Mutating a minibinder against a bacterial nuclear transport factor 2 family protein

Target, a nuclear transport factor 2 family protein: MRVLLVALFFLTITDVSSAQAVSSGFQTEITAFNRRLEDATKRMNNADVMSLWADEGISLLPSTNPLVGKAAIAAFLDRVTAQLQNAKMEKFELQCSPAEGDGNWASEWCDEHQVVSLPGGKPPFDGRGGVPDLLCRWMS

Starting binder: MPRIRVEVDTDDPELARLYAEILEEVLRKYASDPDAERIVRVGPGLAVIRDEEGRIAARVRLPGLR

Folding the sequences together gives this model.
Amino acid sequence: MRVLLVALFFLTITDVSSAQAVSSGFQTEITAFNRRLEDATKRMNNADVMSLWADEGISLLPSTNPLVGKAAIAAFLDRVTAQLQNAKMEKFELQCSPAEGDGNWASEWCDEHQVVSLPGGKPPFDGRGGVPDLLCRWMS
Amino acid sequence: MPRIRVEVDTDDPELARLYAEILEEVLRKYASDPDAERIVRVGPGLAVIRDEEGRIAARVRLPGLR
Repeated sequence: MRVLLVALFFLTITDVSSAQAVSSGFQTEITAFNRRLEDATKRMNNADVMSLWADEGISLLPSTNPLVGKAAIAAFLDRVTAQLQNAKMEKFELQCSPAEGDGNWASEWCDEHQVVSLPGGKPPFDGRGGVPDLLCRWMS
Repeated sequence: MPRIRVEVDTDDPELARLYAEILEEVLRKYASDPDAERIVRVGPGLAVIRDEEGRIAARVRLPGLR
């Protein structure tokens, strides 16, 4: 009885937990999803990118108000690609940490590397995590 | 009882508060046990929260990238 009470009290104190690693099967699905996201983004195909967003997805960028819902995010992406007319995404790669969450959701940390060629003989953008910030700053 | 909390690792406390509030609401929607006490940390860089279908439920870009 005393051992169970100590164990329960100890478990109560230590039950404050961070998100845990997802199952290996879920991690495999997330990795495959990231390859699809890389491909759609590199092709600058906004419709394919948006198909990978949840309907009520939220995009949080420091230079904008929160973008809430698929329609708002799509409109933002359309404005960005219109400003980048004749630019070409030569490379878009994600390097992500192992995902954490439960069986219903996952979170991951990603480093992005993209190379965007620009028209008019300008040097290409070659950024790591910085090129997405450049796109967002154009909208601020 | 216990609830999911989000801690946003940034040097802008107003941004941290705003993003934590939003992300906590997202996670309450999708968590398998919304009453479990859990801390989710969001730091500099790009963070992505996915739903059970693997679609992006939240995407966060924080200042102070490495």

All structures and binding outcomes here are computed predictions, not measurements.

1. Problem: Before p.Ile39Gln and p.Val42Ile, in the binder's second strand, go on an order sheet, are they predicted to hurt binding? Solution: Yes, predicted binding suffers. Like the isoleucine it replaces, Gln39 only grazes the target loop around Val16 and Ser18, while the larger Ile42 gains packing against target Trp109. These contacts do not explain the decline. The starting design remains the current lead.

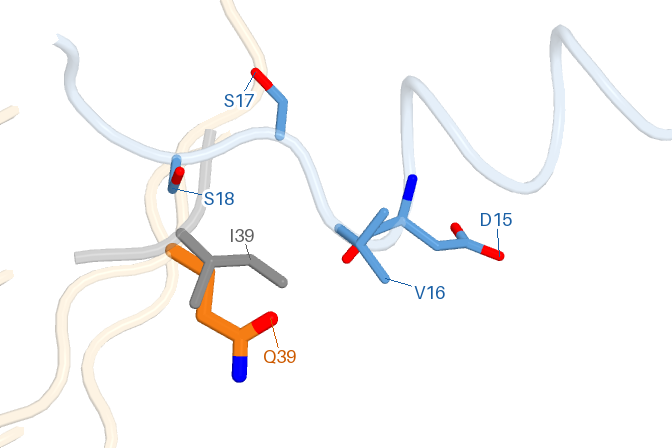
Mutation p.Ile39Gln, with the old side chain gray, the new one orange, and target Asp15, Val16, Ser17 and Ser18 blue. The close-ups each come from a single predicted structure, whose polar contacts are dashed; the text goes by what most predictions agree on, which may be fewer bonds.

2. Problem: Is predicted binding gained or reduced with p.Ile22Ala in the helix and p.Arg38Gln in the second strand? Solution: Reduced. Binder Ile22 rests against target Ile58, Leu60 and Pro66, whereas alanine reaches only Leu60. Position 38 hardly meets the target either way. Lost hydrophobic coverage is a plausible cause, although binder Leu18 and Val26 pick up the abandoned contacts and neither mutation is tested alone. Both are dropped.

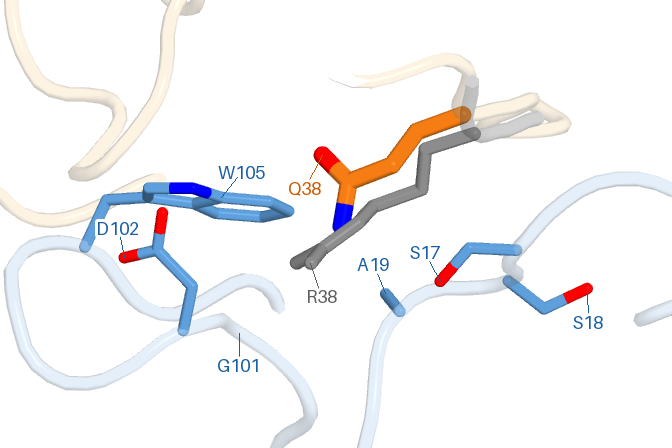
Mutation p.Arg38Gln with target Ser17, Ser18, Ala19, Asp102 and Trp105.

3. Problem: Is the helix variant p.Tyr19Asp a weaker or stronger partner for the target? Solution: Far weaker, the prediction suggests. Binder Tyr19 lies against target Leu60 and hydrogen-bonds to the backbone of target Leu61. Aspartate holds no steady contact, and the binder adopts a different pose. In this design, a short, charged side chain seems a poor substitute for a ring beside leucine. Tyrosine stays.

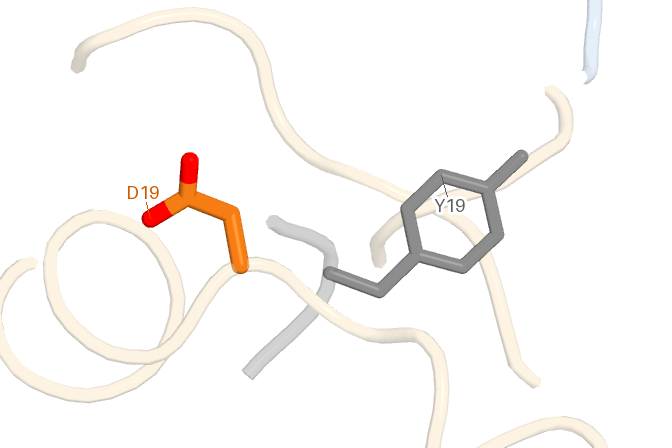
Mutation p.Tyr19Asp, with the old binder laid onto the new pose and no target residue close enough to draw.

4. Problem: Say whether the loop mutation p.Glu37Leu is expected to hurt or help binding. Solution: Neither. Binder Glu37 has no lasting target contact, and leucine only brushes target Asp15, so there is probably little to gain or lose. The current lead is unchanged.

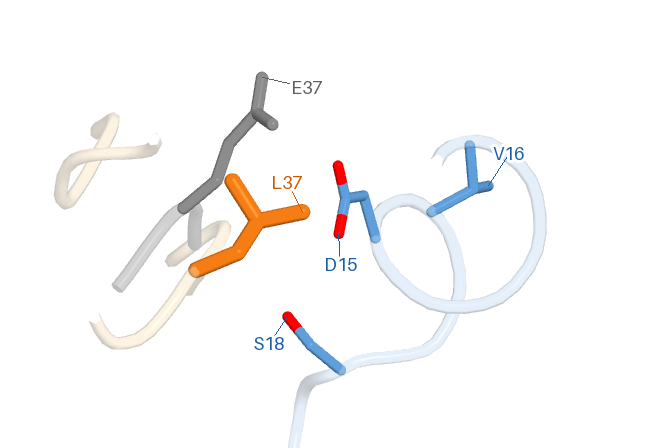
Mutation p.Glu37Leu with target Asp15, Val16 and Ser18.

5. Problem: Relative to the current lead, do p.Leu18Arg in the helix and p.Arg59Met in the fourth strand give a tighter or looser binder? Solution: Tighter, as modelled. Arg18 reaches target Pro66, where leucine had no steady contact. Met59 gives up arginine's salt bridge to target Glu112 but keeps the packing against target Trp53 and the backbone hydrogen bonds to Ile58 and Leu60. Elsewhere, binder Leu15, Pro44 and Ile56 gain contacts with target Pro62, Trp109 and Leu52, respectively. Flexible, nonpolar methionine may suit the tryptophan, but neither mutation can be credited alone. Both are carried forward.

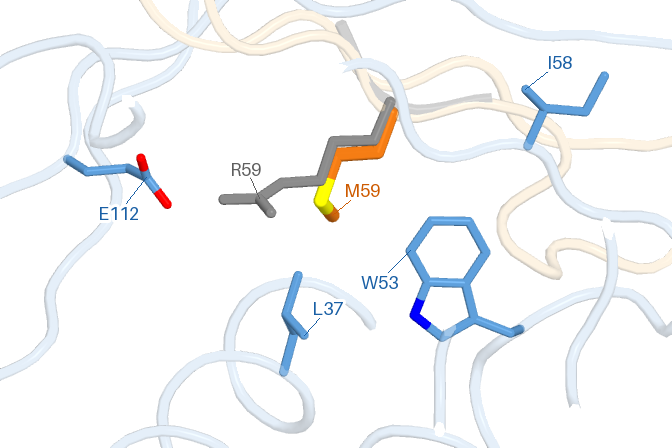
Mutation p.Arg59Met with target Leu37, Trp53, Ile58 and Glu112.

6. Problem: Does p.Arg61Asn, in the fourth strand, sacrifice binding strength? Solution: Yes, predicted strength falls. Asparagine keeps the backbone hydrogen bond to target Leu60 and the packing against Leu61, but loses the salt bridge to target Glu112. Binder Arg18 also leaves target Pro66. With binder Arg59 already replaced, leaving that glutamate without a positive partner may be the cost. Arg61 stays.

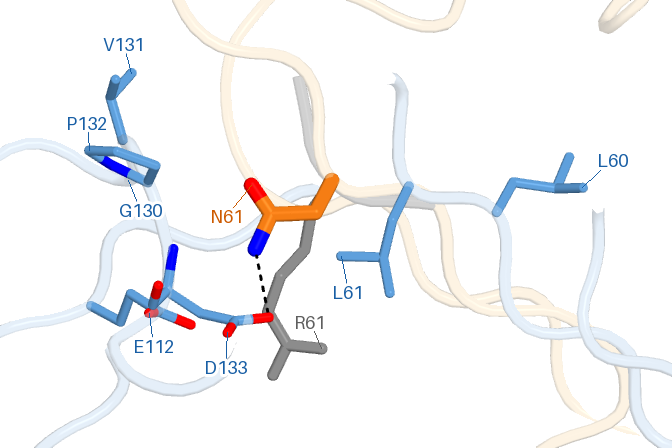
Mutation p.Arg61Asn with target Leu60, Leu61, Glu112 and Pro132.

7. Problem: Before p.Arg38Leu, in the second strand, is ordered, is it predicted to hurt binding? Solution: No, it is predicted to help. Arginine only skims the nearby target loops, whereas leucine settles against target Ser18 and Trp105. A compact hydrophobic side chain probably fits the tryptophan ring better than polar arginine or the glutamine of trial 2. Leu38 joins the current lead.

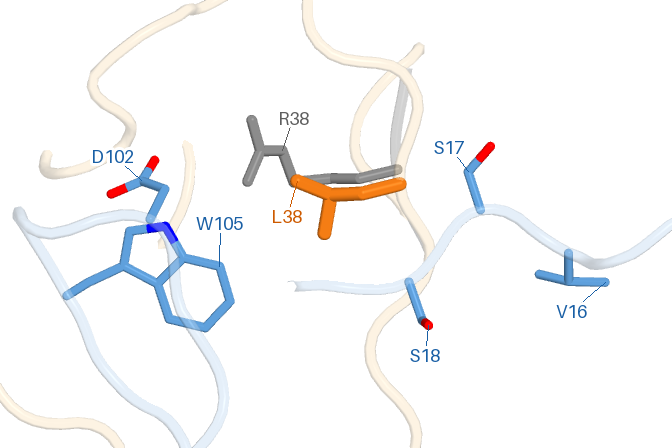
Mutation p.Arg38Leu with target Val16, Ser17, Ser18, Asp102 and Trp105.

8. Problem: Is computed binding gained or reduced with p.Pro63Ala, in the binder's tail loop? Solution: Reduced. Proline lies against target Pro132, while alanine meets Val131 instead. Binder Gly64 loses its backbone hydrogen bond to target Gly130, and binder Arg66 and Val40 lose their packing against target Trp109 and Trp105, respectively. Proline restricts the backbone, so it may hold the tail in a useful shape. It is retained.

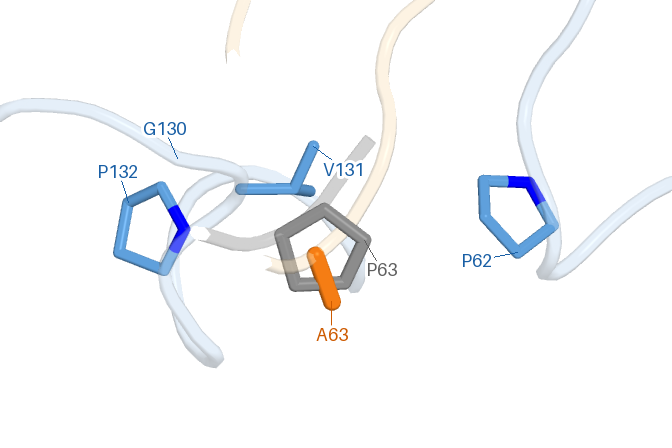
Mutation p.Pro63Ala with target Pro62, Gly130, Val131 and Pro132.

9. Problem: Is the third-strand variant p.Ala47Asn predicted to be a weaker or stronger partner? Solution: Apparently neither. Alanine grazes target Glu108, and asparagine adds only a glancing contact with Trp109. Its amide finds no hydrogen bond on the target, which may be why little changes. The current lead keeps Ala47.

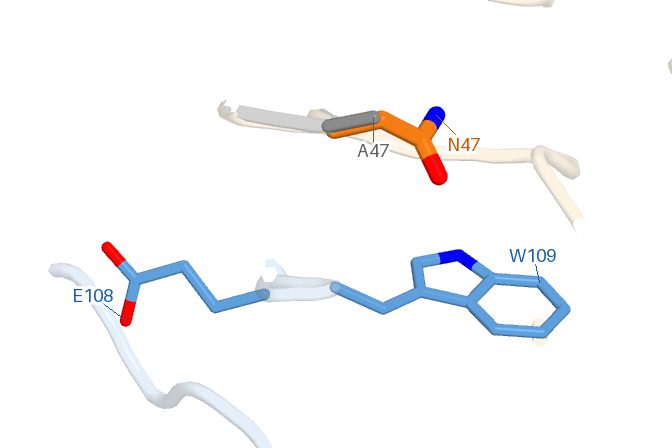
Mutation p.Ala47Asn with target Glu108 and Trp109.

10. Problem: Say whether p.Leu46His, in the third strand, hurts or helps predicted binding. Solution: It hurts greatly. Leucine sits against target Cys110 and Glu112. Histidine keeps the backbone hydrogen bond and packing at Cys110 but loses Glu112. In the tail, binder Gly64 loses its bond to target Gly130, and Arg66 its packing against target Trp109. A polar, rigid ring probably fits this spot poorly and unsettles the tail. Leu46 stays.

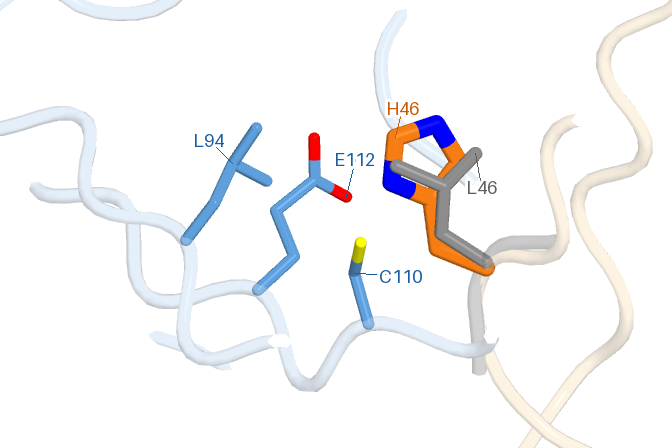
Mutation p.Leu46His with target Leu94, Cys110 and Glu112.

11. Problem: Compared with the current lead, is a variant with p.Arg18Leu in the helix and p.Arg55Pro in the fourth strand tighter or looser? Solution: Far looser, by prediction. Leu18 only brushes target Pro66, where arginine packed. Pro55 retains target Ala54 but loses Trp53, and binder Arg50 loses its hydrogen bond to target Asn34 and its salt bridge to Glu108. Proline lacks a backbone amide hydrogen and may distort the strand, though its effect is not isolated. Neither mutation is kept.

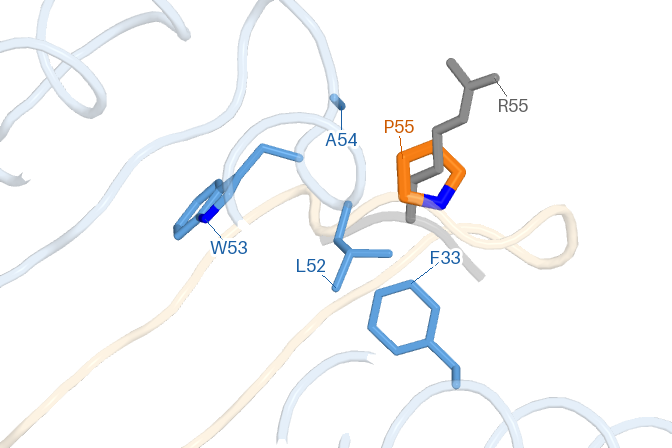
Mutation p.Arg55Pro with target Phe33, Leu52, Trp53 and Ala54.

12. Problem: Does the loop mutation p.Glu52Ala, together with p.Arg61Asn, sacrifice binding strength? Solution: No, predicted strength is preserved. Ala52 keeps glutamate's backbone hydrogen bond and packing with target Asn104. Asn61 again loses the salt bridge to target Glu112, which binder Leu46 also stops contacting, but this time the asparagine nestles against target Gly130 and Val131. That packing, or the removal of a negative charge, may offset the penalty seen in trial 6. The current lead stands.

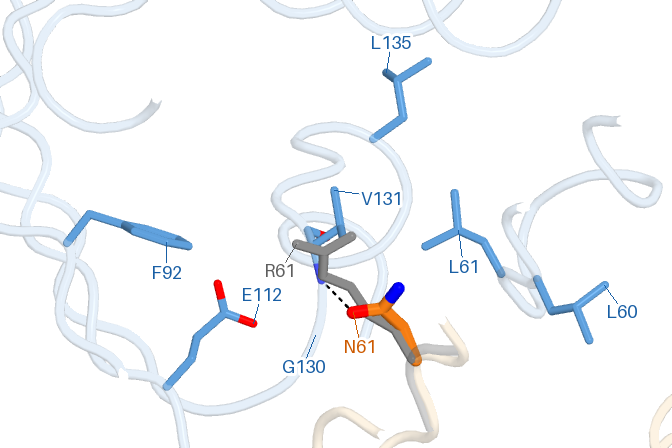
Mutation p.Arg61Asn with target Leu60, Leu61, Glu112, Gly130 and Val131.

13. Problem: Before p.Tyr19Asp is ordered in the helix of the current lead, is it expected to hurt binding? Solution: No, the prediction is essentially neutral. Asp19 loses tyrosine's hydrogen bond to target Leu61 but still lies against Leu60. Binder Arg18 now hydrogen-bonds to the target backbone at Leu61 and Thr64, while binder Arg66 loses its salt bridge to target Asp111. Arg18, absent in trial 3, may be covering for the tyrosine, so the same mutation can fare differently as its neighbours change. Without a gain, Tyr19 stays.

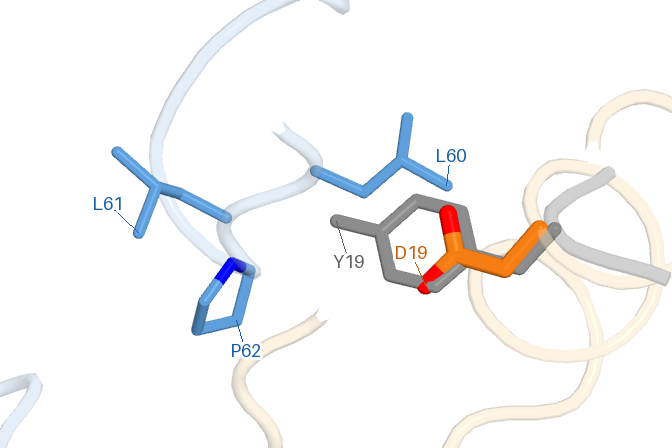
Mutation p.Tyr19Asp with target Leu60, Leu61 and Pro62.

14. Problem: Is modelled binding gained or reduced with p.Leu27Ala in the helix and p.Arg61Lys in the fourth strand? Solution: Greatly reduced. Alanine scarcely reaches target Trp105, which leucine packed against. Lysine keeps the contacts with target Leu60 and Leu61 but, despite its charge, forms no salt bridge to Glu112. Binder Ile22 and Ile56 also lose some packing, and Ile39 its backbone bond to target Ser17. Shortening either side chain could contribute. Both mutations are dropped.

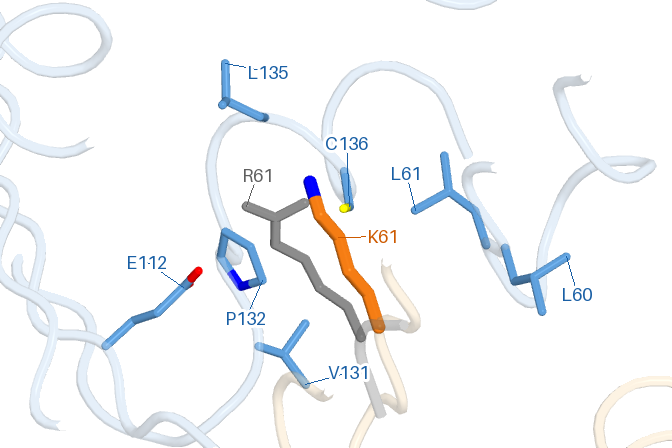
Mutation p.Arg61Lys with target Leu60, Leu61, Glu112 and Pro132.

15. Problem: Is the loop variant p.Ala31Ser a weaker or stronger partner in the prediction? Solution: Apparently neither. Alanine only skims target Asp102, Asn104 and Trp105. Serine's hydroxyl forms a hydrogen bond to Asp102, while binder Ile39 loses its backbone bond to target Ser17. The changes may cancel, or the new bond may merely replace one to water. Ala31 stays.

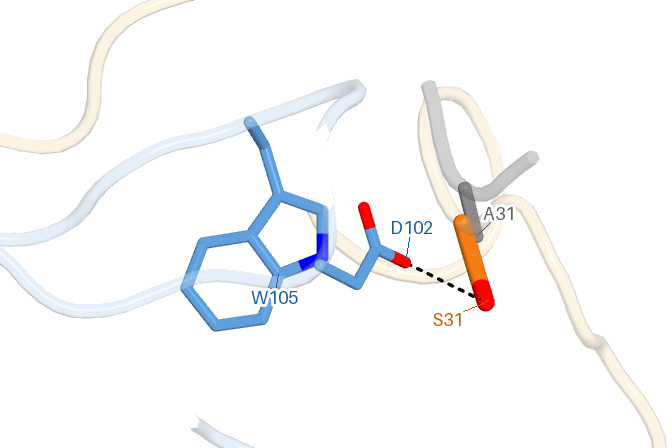
Mutation p.Ala31Ser with target Asp102 and Trp105.

16. Problem: Say whether p.Ser32Arg in a loop, with p.Leu46Asn in the third strand, hurts or helps computed binding. Solution: It hurts. Arg32 engages target Asp102 as serine did, though its side chain now bonds to the backbone. Asn46 keeps leucine's contacts and adds a hydrogen bond to target Glu112. However, the tail contacts lost in trial 10 vanish again, and binder Ile56 stops packing against target Leu52. The recurrence suggests that binder position 46 prefers a nonpolar residue, although Arg32 may share the blame. Neither is kept.

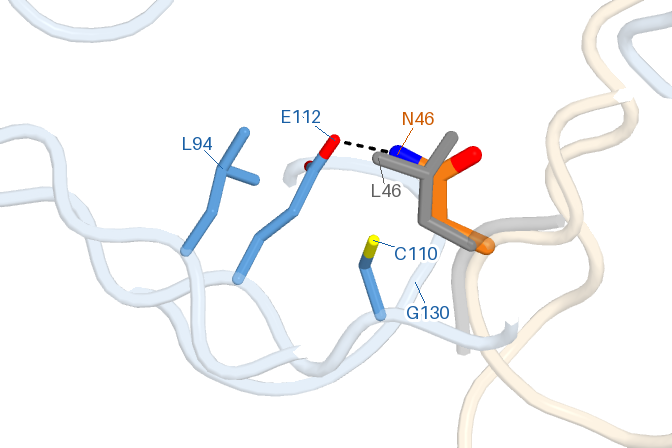
Mutation p.Leu46Asn with target Leu94, Cys110, Glu112 and Gly130.

17. Problem: Relative to the current lead, do p.Ala31Gly in a loop and p.Arg55Tyr in the fourth strand give a tighter or looser binder? Solution: Looser, as predicted. Glycine loses alanine's faint contact with target Trp105, and binder Ile39 loses its bond to target Ser17. Tyrosine keeps arginine's packing against target Trp53 and Ala54 and adds Phe33 and Leu52. Glycine may make the loop too flexible, but the contacts alone do not explain the result. Both mutations are dropped.

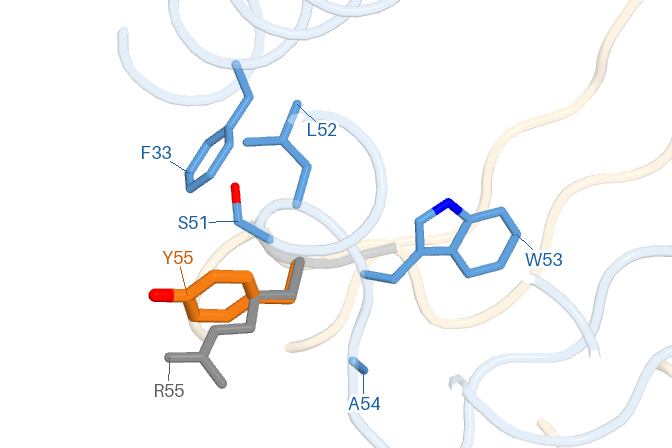
Mutation p.Arg55Tyr with target Phe33, Leu52, Trp53 and Ala54.

The best design carries p.Leu18Arg, p.Arg38Leu and p.Arg59Met. It is predicted to bind far better than the starting binder, and its interface is modelled with confidence.

Final binder: MPRIRVEVDTDDPELARRYAEILEEVLRKYASDPDAELIVRVGPGLAVIRDEEGRIAAMVRLPGLR

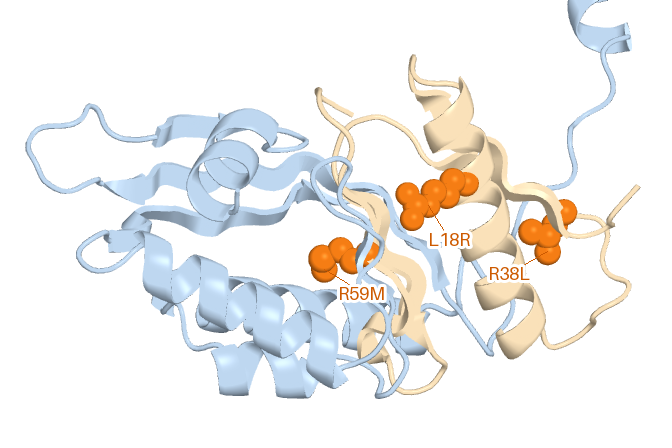
The whole final complex, with the target pale blue, the binder pale orange and the side chains that differ from the start as orange spheres.

The predictions favor a binder whose strands pair with the target's backbone: binder Leu46, Val48 and Arg50 with target Cys110, Glu108 and Ala106, and binder Ala57, Met59 and Arg61 with target Ile58 and Leu60. Around this frame they favor hydrophobic side chains, most clearly binder Leu38 against target Trp105 and binder Leu46 against target Cys110. Paired mutations give less direct support to binder Ile22 at target Ile58 and Leu60, Leu27 at target Trp105, and Met59 at target Trp53.

They also favor proline at binder position 63 and arginine at 61, where it reaches target Glu112, although asparagine is tolerated there alongside Ala52. A hydrogen bond from the helix to the backbone of target Leu61 appears useful, whether binder Tyr19 or Arg18 supplies it. The substitutions tried alone at binder positions 31, 37 and 47 make little difference.

The predictions disfavor polar residues at binder position 46, aspartate at 19 without a compensating neighbour and, less certainly, proline at 55 or alanine at 22 and 27. An added hydrogen bond or broader packing does not by itself improve predicted binding, so each local gain needs weighing against what is lost elsewhere.